Nanobody edits against a metallo-beta-lactamase domain-containing protein

The target was a metallo-beta-lactamase domain-containing protein from Acidobacteriota.

Target sequence: MHAADGAARHGVEHVIEGEAEQRSGDDLTLIPTPGHTRGHMVLLYRDKFLFTGDHLAWSPSKQKLIAFRDVNWYSWPEQTRSMIKLLRHRFEWVLPGHGRIHSDSAEAMHAHLARCVESMKKTP

Starting nanobody, with both chains numbered sequentially: QVQLVESGGGLVQPGGSLRLSCAASGFTFSGYLMSWVRQAPGEGFEWVSSISTGGGVGDGDSAKGRFTTSRDDAKNTLYLQMSNLQPEDTGVYYCATLSAGGFGPGFGSWGQGTQVTVSS

Computed backbone of the complex, before any changes:
């Protein structure tokens, strides 16, 4: 299993407690974000570029960061906790698996994320 | 079964150009953000670029001004047009999905890579 194993596991210890963040080399941080699926993870590159998969996306029409309640396949409460966990990380870019790439200053992105968290808390 | 297969690498002189391709299969390619990542010997992975659904591109520092990323969803193919190559661009170039846990391509689905060597 050449590429997925090599890329994902290069420089990363496979000693996981499910919630632990991992580094791959000096520049990549693997952040467990269970919610959309049980095993969901996002990748953070150089504290700047966040590859969010299906966890988080930018809505051009709503001009805000959103999570997709309707297609959550595992646990919305866990996705909310995973989103809260991301508040301690710095990033300027969101690169979602589906949807548009969006960037802003790190301060603005943090504010967008905080508003997304508050919105998710209000949707039990 | 997700497959990503890179091609187009080779040996080129400084200042030269190469076009890399990545043939994708086993998933709905047009629905996903796709990325180029590279690794020089003994180095960590470096993000080169990503292209979203609909064609919006994010470029890493190494790609700005020199590399153009595109996709042809009808052919399930991702492209990297590289120009003005320098020895620092030497490495293995991978086509990849860079996030995990959604439906579709698995976490870190990467191709086998294609070697780019820039040497005078």
């Amino acid at each position: 299993m050449h590429a997925a194993d090599g890329a994902a596991r290069h420089g990363v210890e496979h000693v996981i407690e499910g919630e632990a963040e991992q580094r791959s080399g000096d520049d990549l941080t693997l952040i467990p974000t269970p919610g959309h699926t049980r095993g969901h993870m996002v990748l953070l590159y150089r504290d700047k570029f966040l590859f969010t998969g299906d966890h988080l996306a930018w809505s051009p029409s709503k001009q805000k960061l959103i999570a997709f309640r309707d297609v959550n396949w595992y646990s919305w409460p866990e996705q909310t906790r995973s989103m809260i966990k991301l508040l301690r990380h710095r990033f300027e870019w969101v690169l979602p698996g589906h949807g548009r790439i969006h960037s802003d200053s790190a301060e603005a992105m943090h504010a967008h994320l905080a508003r997304c968290v508050e919105s998710m808390k209000k949707t039990p | 079964q997700v497959q990503l297969v890179e091609s187009g690498g080779g040996l080129v002189q400084p200042g030269g150009s190469l076009r890399l391709s990545c043939a994708a299969s086993g998933f709905t390619f047009s629905g996903y953000l796709m990325s180029w990542v590279r690794q020089a010997p003994g180095e960590g992975f470096e993000w080169v670029s990503s292209i979203s659904t609909g064609g919006g591109v994010g470029d890493g520092d190494s790609a700005k001004g020199r590399f153009t990323t595109s996709r042809d969803d009808a052919k399930n193919t991702l492209y990297l047009q590289m120009s003005n190559l320098q020895p620092e661009d030497t490495g293995v170039y991978y086509c990849a999905t860079l996030s995990a846990g959604g439906f579709g391509p698995g976490f870190g689905s990467w191709g086998q890579g294609t070697q780019v060597t820039v040497s005078s």

The structures and binding effects reported here, however plausible, were all computed and never measured.

When p.Gly56Glu was applied, the hold on the target was predicted to strengthen. In the binder's CDR2, glycine had only grazed target Ile101, whereas glutamate lay against target Arg100 and hydrogen-bonded to the Ile101 backbone. The added bond and an acidic group near arginine may both have helped. This candidate became the running best.

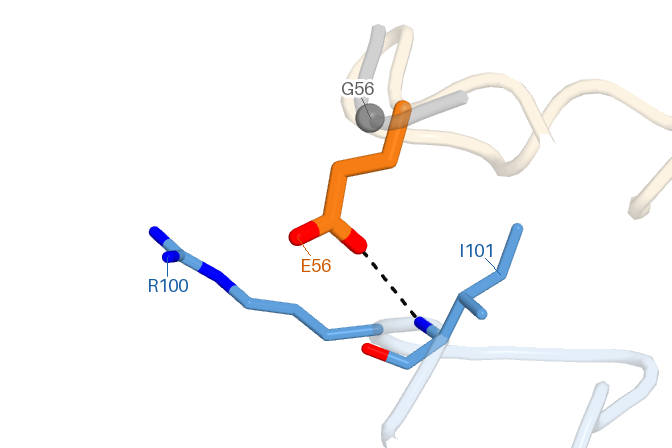
The p.Gly56Glu edit beside target Arg100 and Ile101, with the old side chain gray, the new one orange and target residues blue. Only one of the repeated predictions is pictured each time, with dashes for its possible hydrogen bonds; the text follows the consensus of the predictions, so the two can differ.

Probably, p.Leu33Ser left the binder holding the target far less tightly. The CDR1 leucine had nestled against target Leu95, Pro96, Gly97 and Ile101. Serine kept the contact and backbone bond with Gly97 and added a hydrogen bond to the Pro96 backbone, but the pose shifted. The new bond apparently could not replace the lost nonpolar packing.

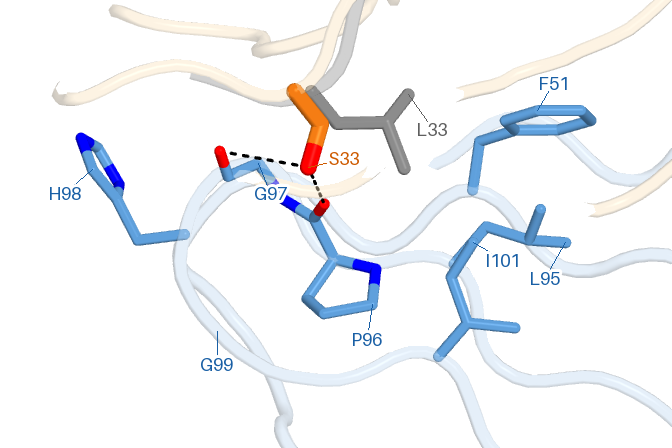
The p.Leu33Ser edit among target Leu95, Pro96, Gly97 and Ile101.

The edit p.Ser99Leu likely disfavored complex formation. The CDR3 serine had hydrogen-bonded to the backbone of target Gly53. Leucine, with no hydroxyl to offer, found no lasting partner, and the binder moved.

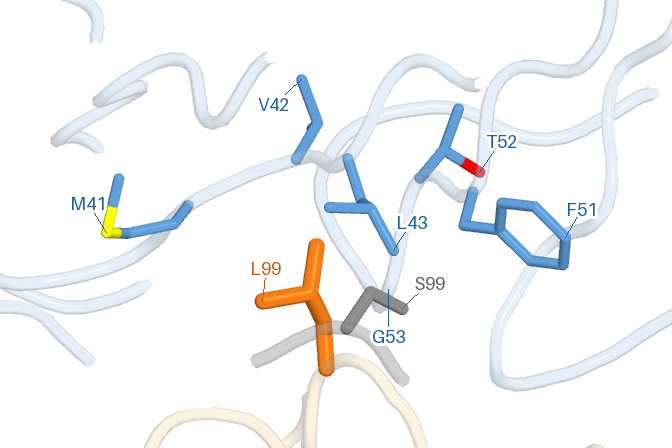
The p.Ser99Leu edit near target Phe51 and Gly53.

Against the running best, p.Gly102Asp likely tied on binding. Both residues only brushed target Thr37, suggesting that this CDR3 position contributed little. The edit was not kept.

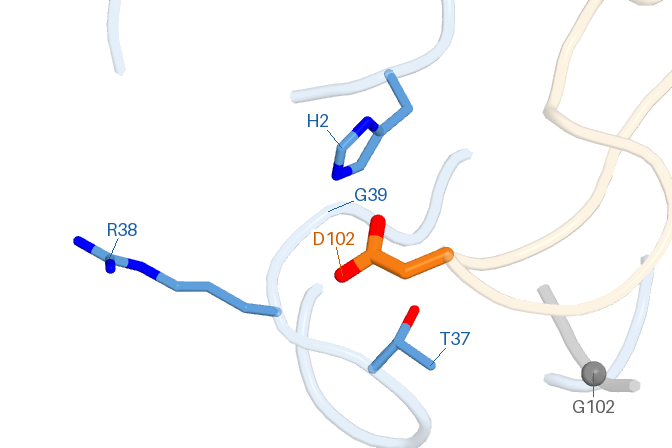
The p.Gly102Asp edit near target Thr37 and Arg38, with the old binder laid onto the new pose.

With p.Ser99Ile applied, binding was expected to weaken. Isoleucine rested against target Gly53 but lost serine's hydrogen bond to it. Both nonpolar replacements thus pointed to a preference for a small, polar side chain.

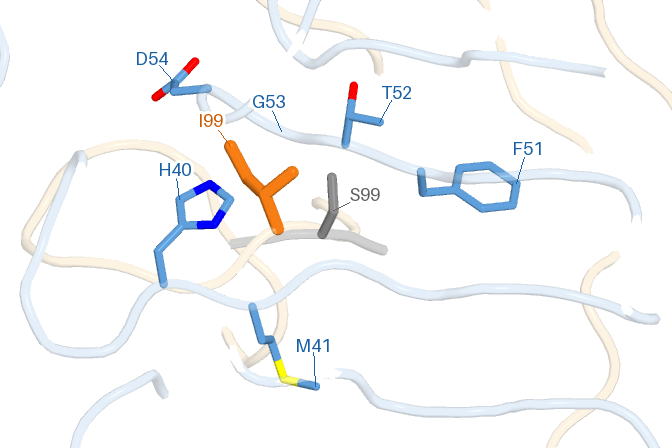
The p.Ser99Ile edit near target Phe51, Gly53 and Asp54.

The edit p.Tyr32Trp probably left predicted binding about as tight as before. Tyrosine in CDR1 had leaned on target His98, and the larger tryptophan also reached target Gly97. The extra contact brought no evident benefit, so tyrosine stayed.

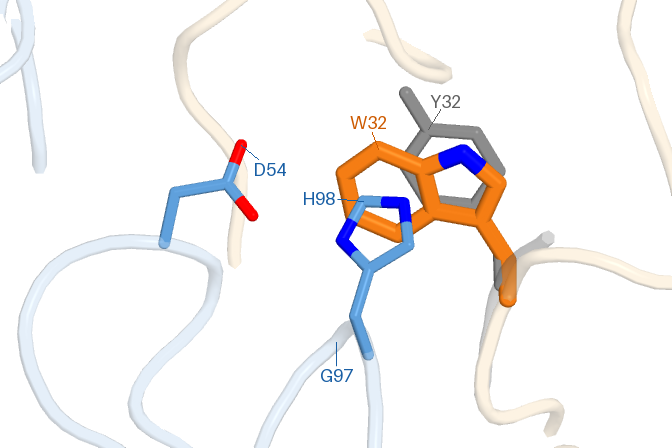
The p.Tyr32Trp edit beside target Gly97 and His98.

The edit p.Leu98Tyr likely made complex formation less favorable. The CDR3 leucine had touched target Leu43 and Phe51. Tyrosine kept Phe51 but traded Leu43 for target Gly53 and Gly97, the pose changed, and binder Gly31 lost its backbone hydrogen bond to target His98. The ring may have been too bulky for the original seating.

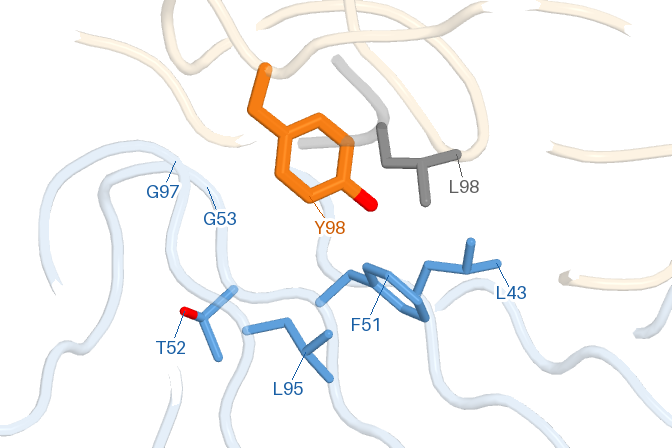
The p.Leu98Tyr edit among target Leu43, Phe51, Gly53 and Gly97, with the old binder laid onto the new pose.

Against the running best, p.Leu33Ile was predicted to lose heavily on binding. Isoleucine retained the contact with target Pro96 and the backbone bond to Gly97, but no longer met Leu95 or Ile101. The binder shifted, and its Glu56 lost the bond to target Ile101. Since isoleucine matches leucine in size but branches closer to the backbone, shape seemed to matter here.

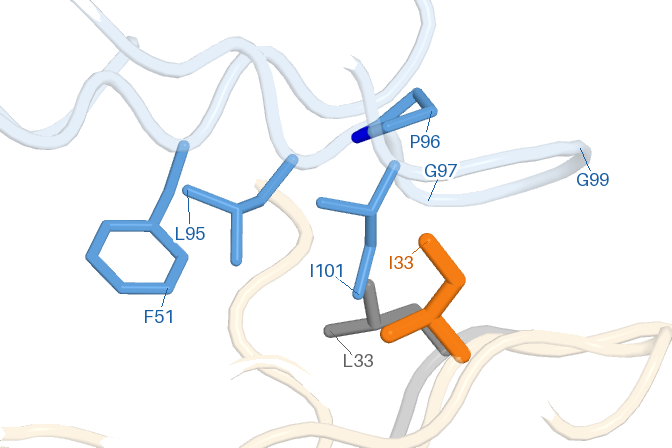
The p.Leu33Ile edit among target Leu95, Pro96, Gly97 and Ile101.

When p.Gly31Ser was applied, modelled binding persisted essentially unchanged. This CDR1 position bonded to target His98 through its backbone, which serine could do as well as glycine. Binder Ala100 also gained contact with target His40, but the edit was not carried forward.

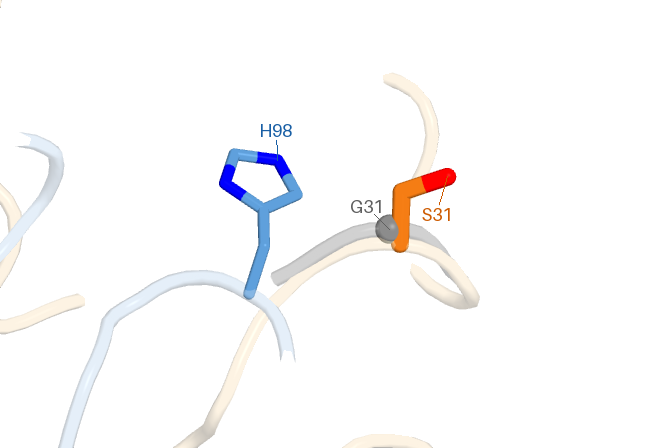
The p.Gly31Ser edit beside target His98.

Probably, p.Glu56Leu left the binder with a much looser predicted grip. Leucine settled against target Ile101, giving up the hydrogen bond to its backbone and the contact with target Arg100, and the pose moved. Nonpolar contact appeared to be a poor substitute for what glutamate supplied.

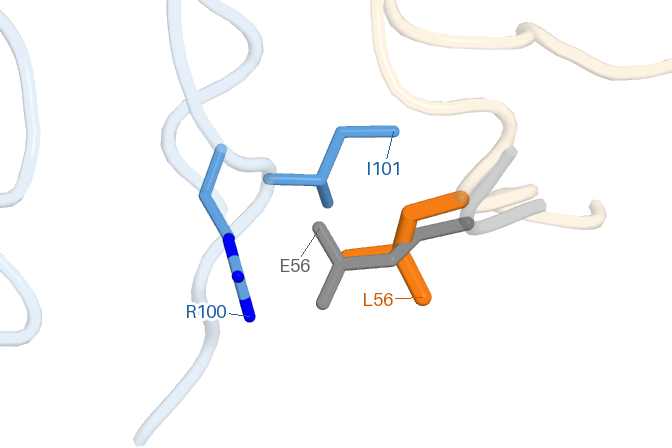
The p.Glu56Leu edit beside target Arg100 and Ile101.

The edit p.Gly101Asn likely left complex formation unaffected. The CDR3 glycine had skimmed target His36, Thr37, His40 and Asp54, while asparagine pressed against His36 and hydrogen-bonded to Asp54. In the altered pose, binder Phe107 also reached target Val12. These gains did not explain the tie, and glycine was retained.

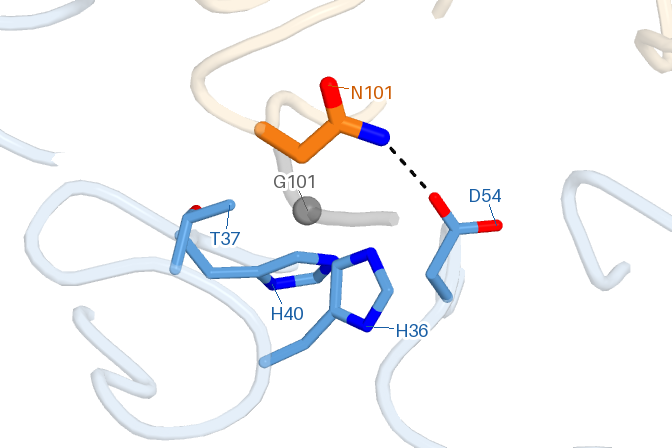
The p.Gly101Asn edit among target His36, Thr37, His40 and Asp54.

Against the running best, p.Leu33Ala likely lost on binding. Only the backbone bond to target Gly97 survived, again suggesting that leucine's packing mattered. The contacts left unclear why alanine cost less than serine or isoleucine.

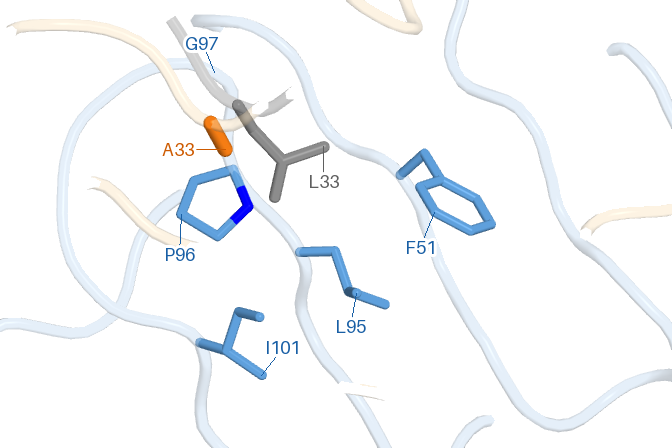
The p.Leu33Ala edit among target Leu95, Pro96, Gly97 and Ile101.

When p.Leu98Phe was applied, the hold on the target was predicted to weaken. Phenylalanine met target Leu43 and Phe51 just as leucine had, yet the binder changed position. The contacts alone gave no reason for the loss, though the tyrosine candidate also suggested that a rigid ring fitted poorly.

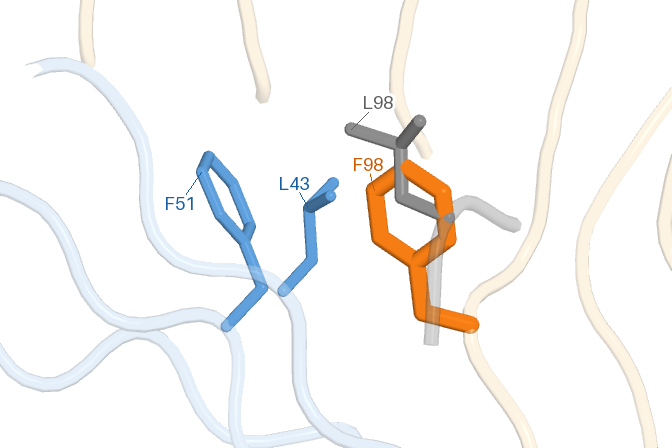
The p.Leu98Phe edit beside target Leu43 and Phe51.

The edit p.Glu56Phe probably left the modelled complex less tightly bound. Phenylalanine still lay against target Arg100, but its ring could not hydrogen-bond to the target Ile101 backbone, and binder Gly31 lost its bond to target His98. Covering the arginine was apparently not enough.

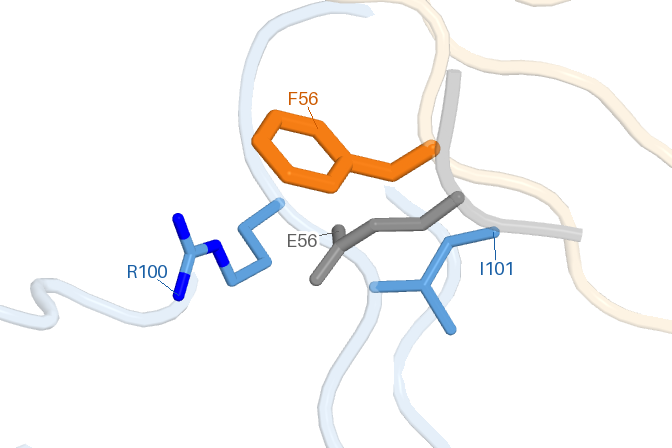
The p.Glu56Phe edit beside target Arg100 and Ile101.

The edit p.Ser52Tyr likely disfavored complex formation strongly. The small CDR2 serine had sat against target Ile101. With tyrosine, the binder could not be placed reliably, so crowding by the ring remained only a possible explanation.

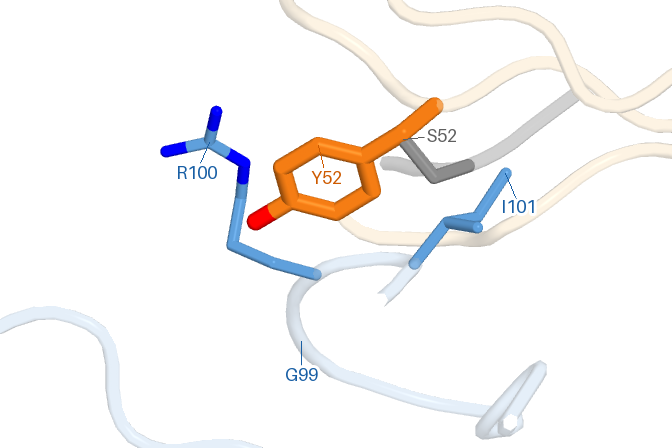
The p.Ser52Tyr edit near target Gly99, Arg100 and Ile101.

Against the running best, p.Glu56Ser was predicted to lose on binding. Serine scarcely reached target Arg100 and Ile101, and the pose shifted. Although polar, it was presumably too short to reproduce glutamate's hydrogen bond. Why leucine had fared worse than both serine and phenylalanine was not evident.

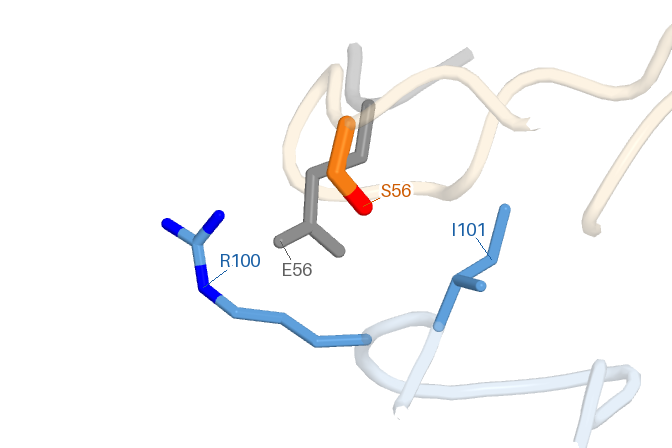
The p.Glu56Ser edit beside target Arg100 and Ile101.

When p.Gly58Ala was applied, binding was expected to strengthen. The CDR2 glycine had made only glancing contact with target Ile101, whereas alanine rested against target Trp93. Its methyl group plausibly added nonpolar packing on the indole ring and may also have steadied the loop. The edit was kept.

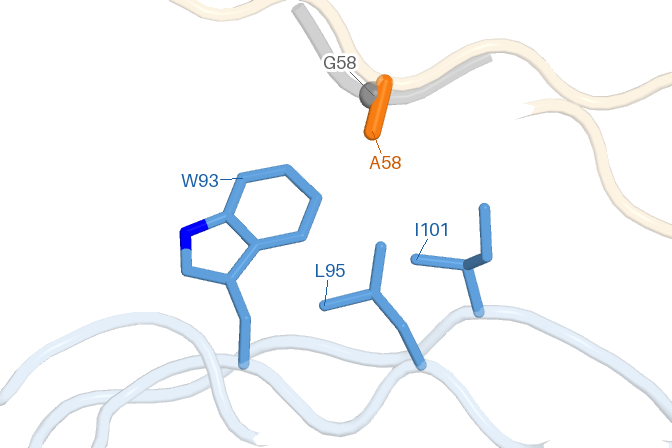
The p.Gly58Ala edit near target Trp93, Leu95 and Ile101.

The best design overall was p.Gly56Glu/p.Gly58Ala. It was predicted to bind far better than the starting nanobody, although confidence in its modelled interface was only moderate.

Final sequence: QVQLVESGGGLVQPGGSLRLSCAASGFTFSGYLMSWVRQAPGEGFEWVSSISTGGEVADGDSAKGRFTTSRDDAKNTLYLQMSNLQPEDTGVYYCATLSAGGFGPGFGSWGQGTQVTVSS

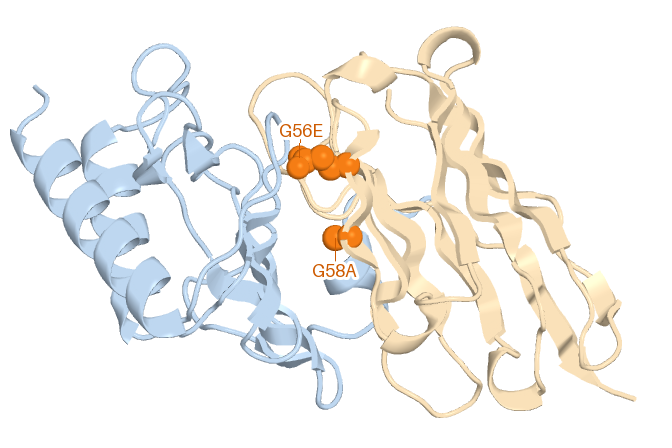
The whole final complex, with the target pale blue, the binder pale orange and the side chains of p.Gly56Glu/p.Gly58Ala as orange spheres.

Taken together, the predictions favored a binder that covered the target's nonpolar strand residues with closely fitting side chains and hydrogen-bonded to the neighboring loops. Binder position 33 did best as leucine, which in the final model touched target Phe51, Leu95, Pro96, Gly97 and Ile101. Leucine was also preferred at binder position 98, against target Leu43 and Phe51. In CDR2, the predictions favored a long, hydrogen-bond-accepting glutamate at 56 beside target Arg100 and Ile101, alanine over glycine at 58 against target Trp93, and a small serine over tyrosine at 52. Serine was preferred at binder position 99 too, although its bond to target Gly53 was not among the final contacts.

The framework contributed as well, with binder Trp47 against target Tyr45, Phe49 and Phe51, binder Asp61 in a salt bridge with target Arg46, and binder Phe45, Tyr94 and Trp110 around target His10. In CDR3, Phe107 covered target Leu30, Met41 and Leu43. None of these was edited, so their preferences remained untested. The edits at binder positions 31, 32, 101 and 102 made little predicted difference, even where they added contacts. On the binder, the predictions argued against shortening or rebranching Leu33, aromatic rings at 52 or 98, bulky nonpolar residues at 99, and short or nonpolar replacements for Glu56.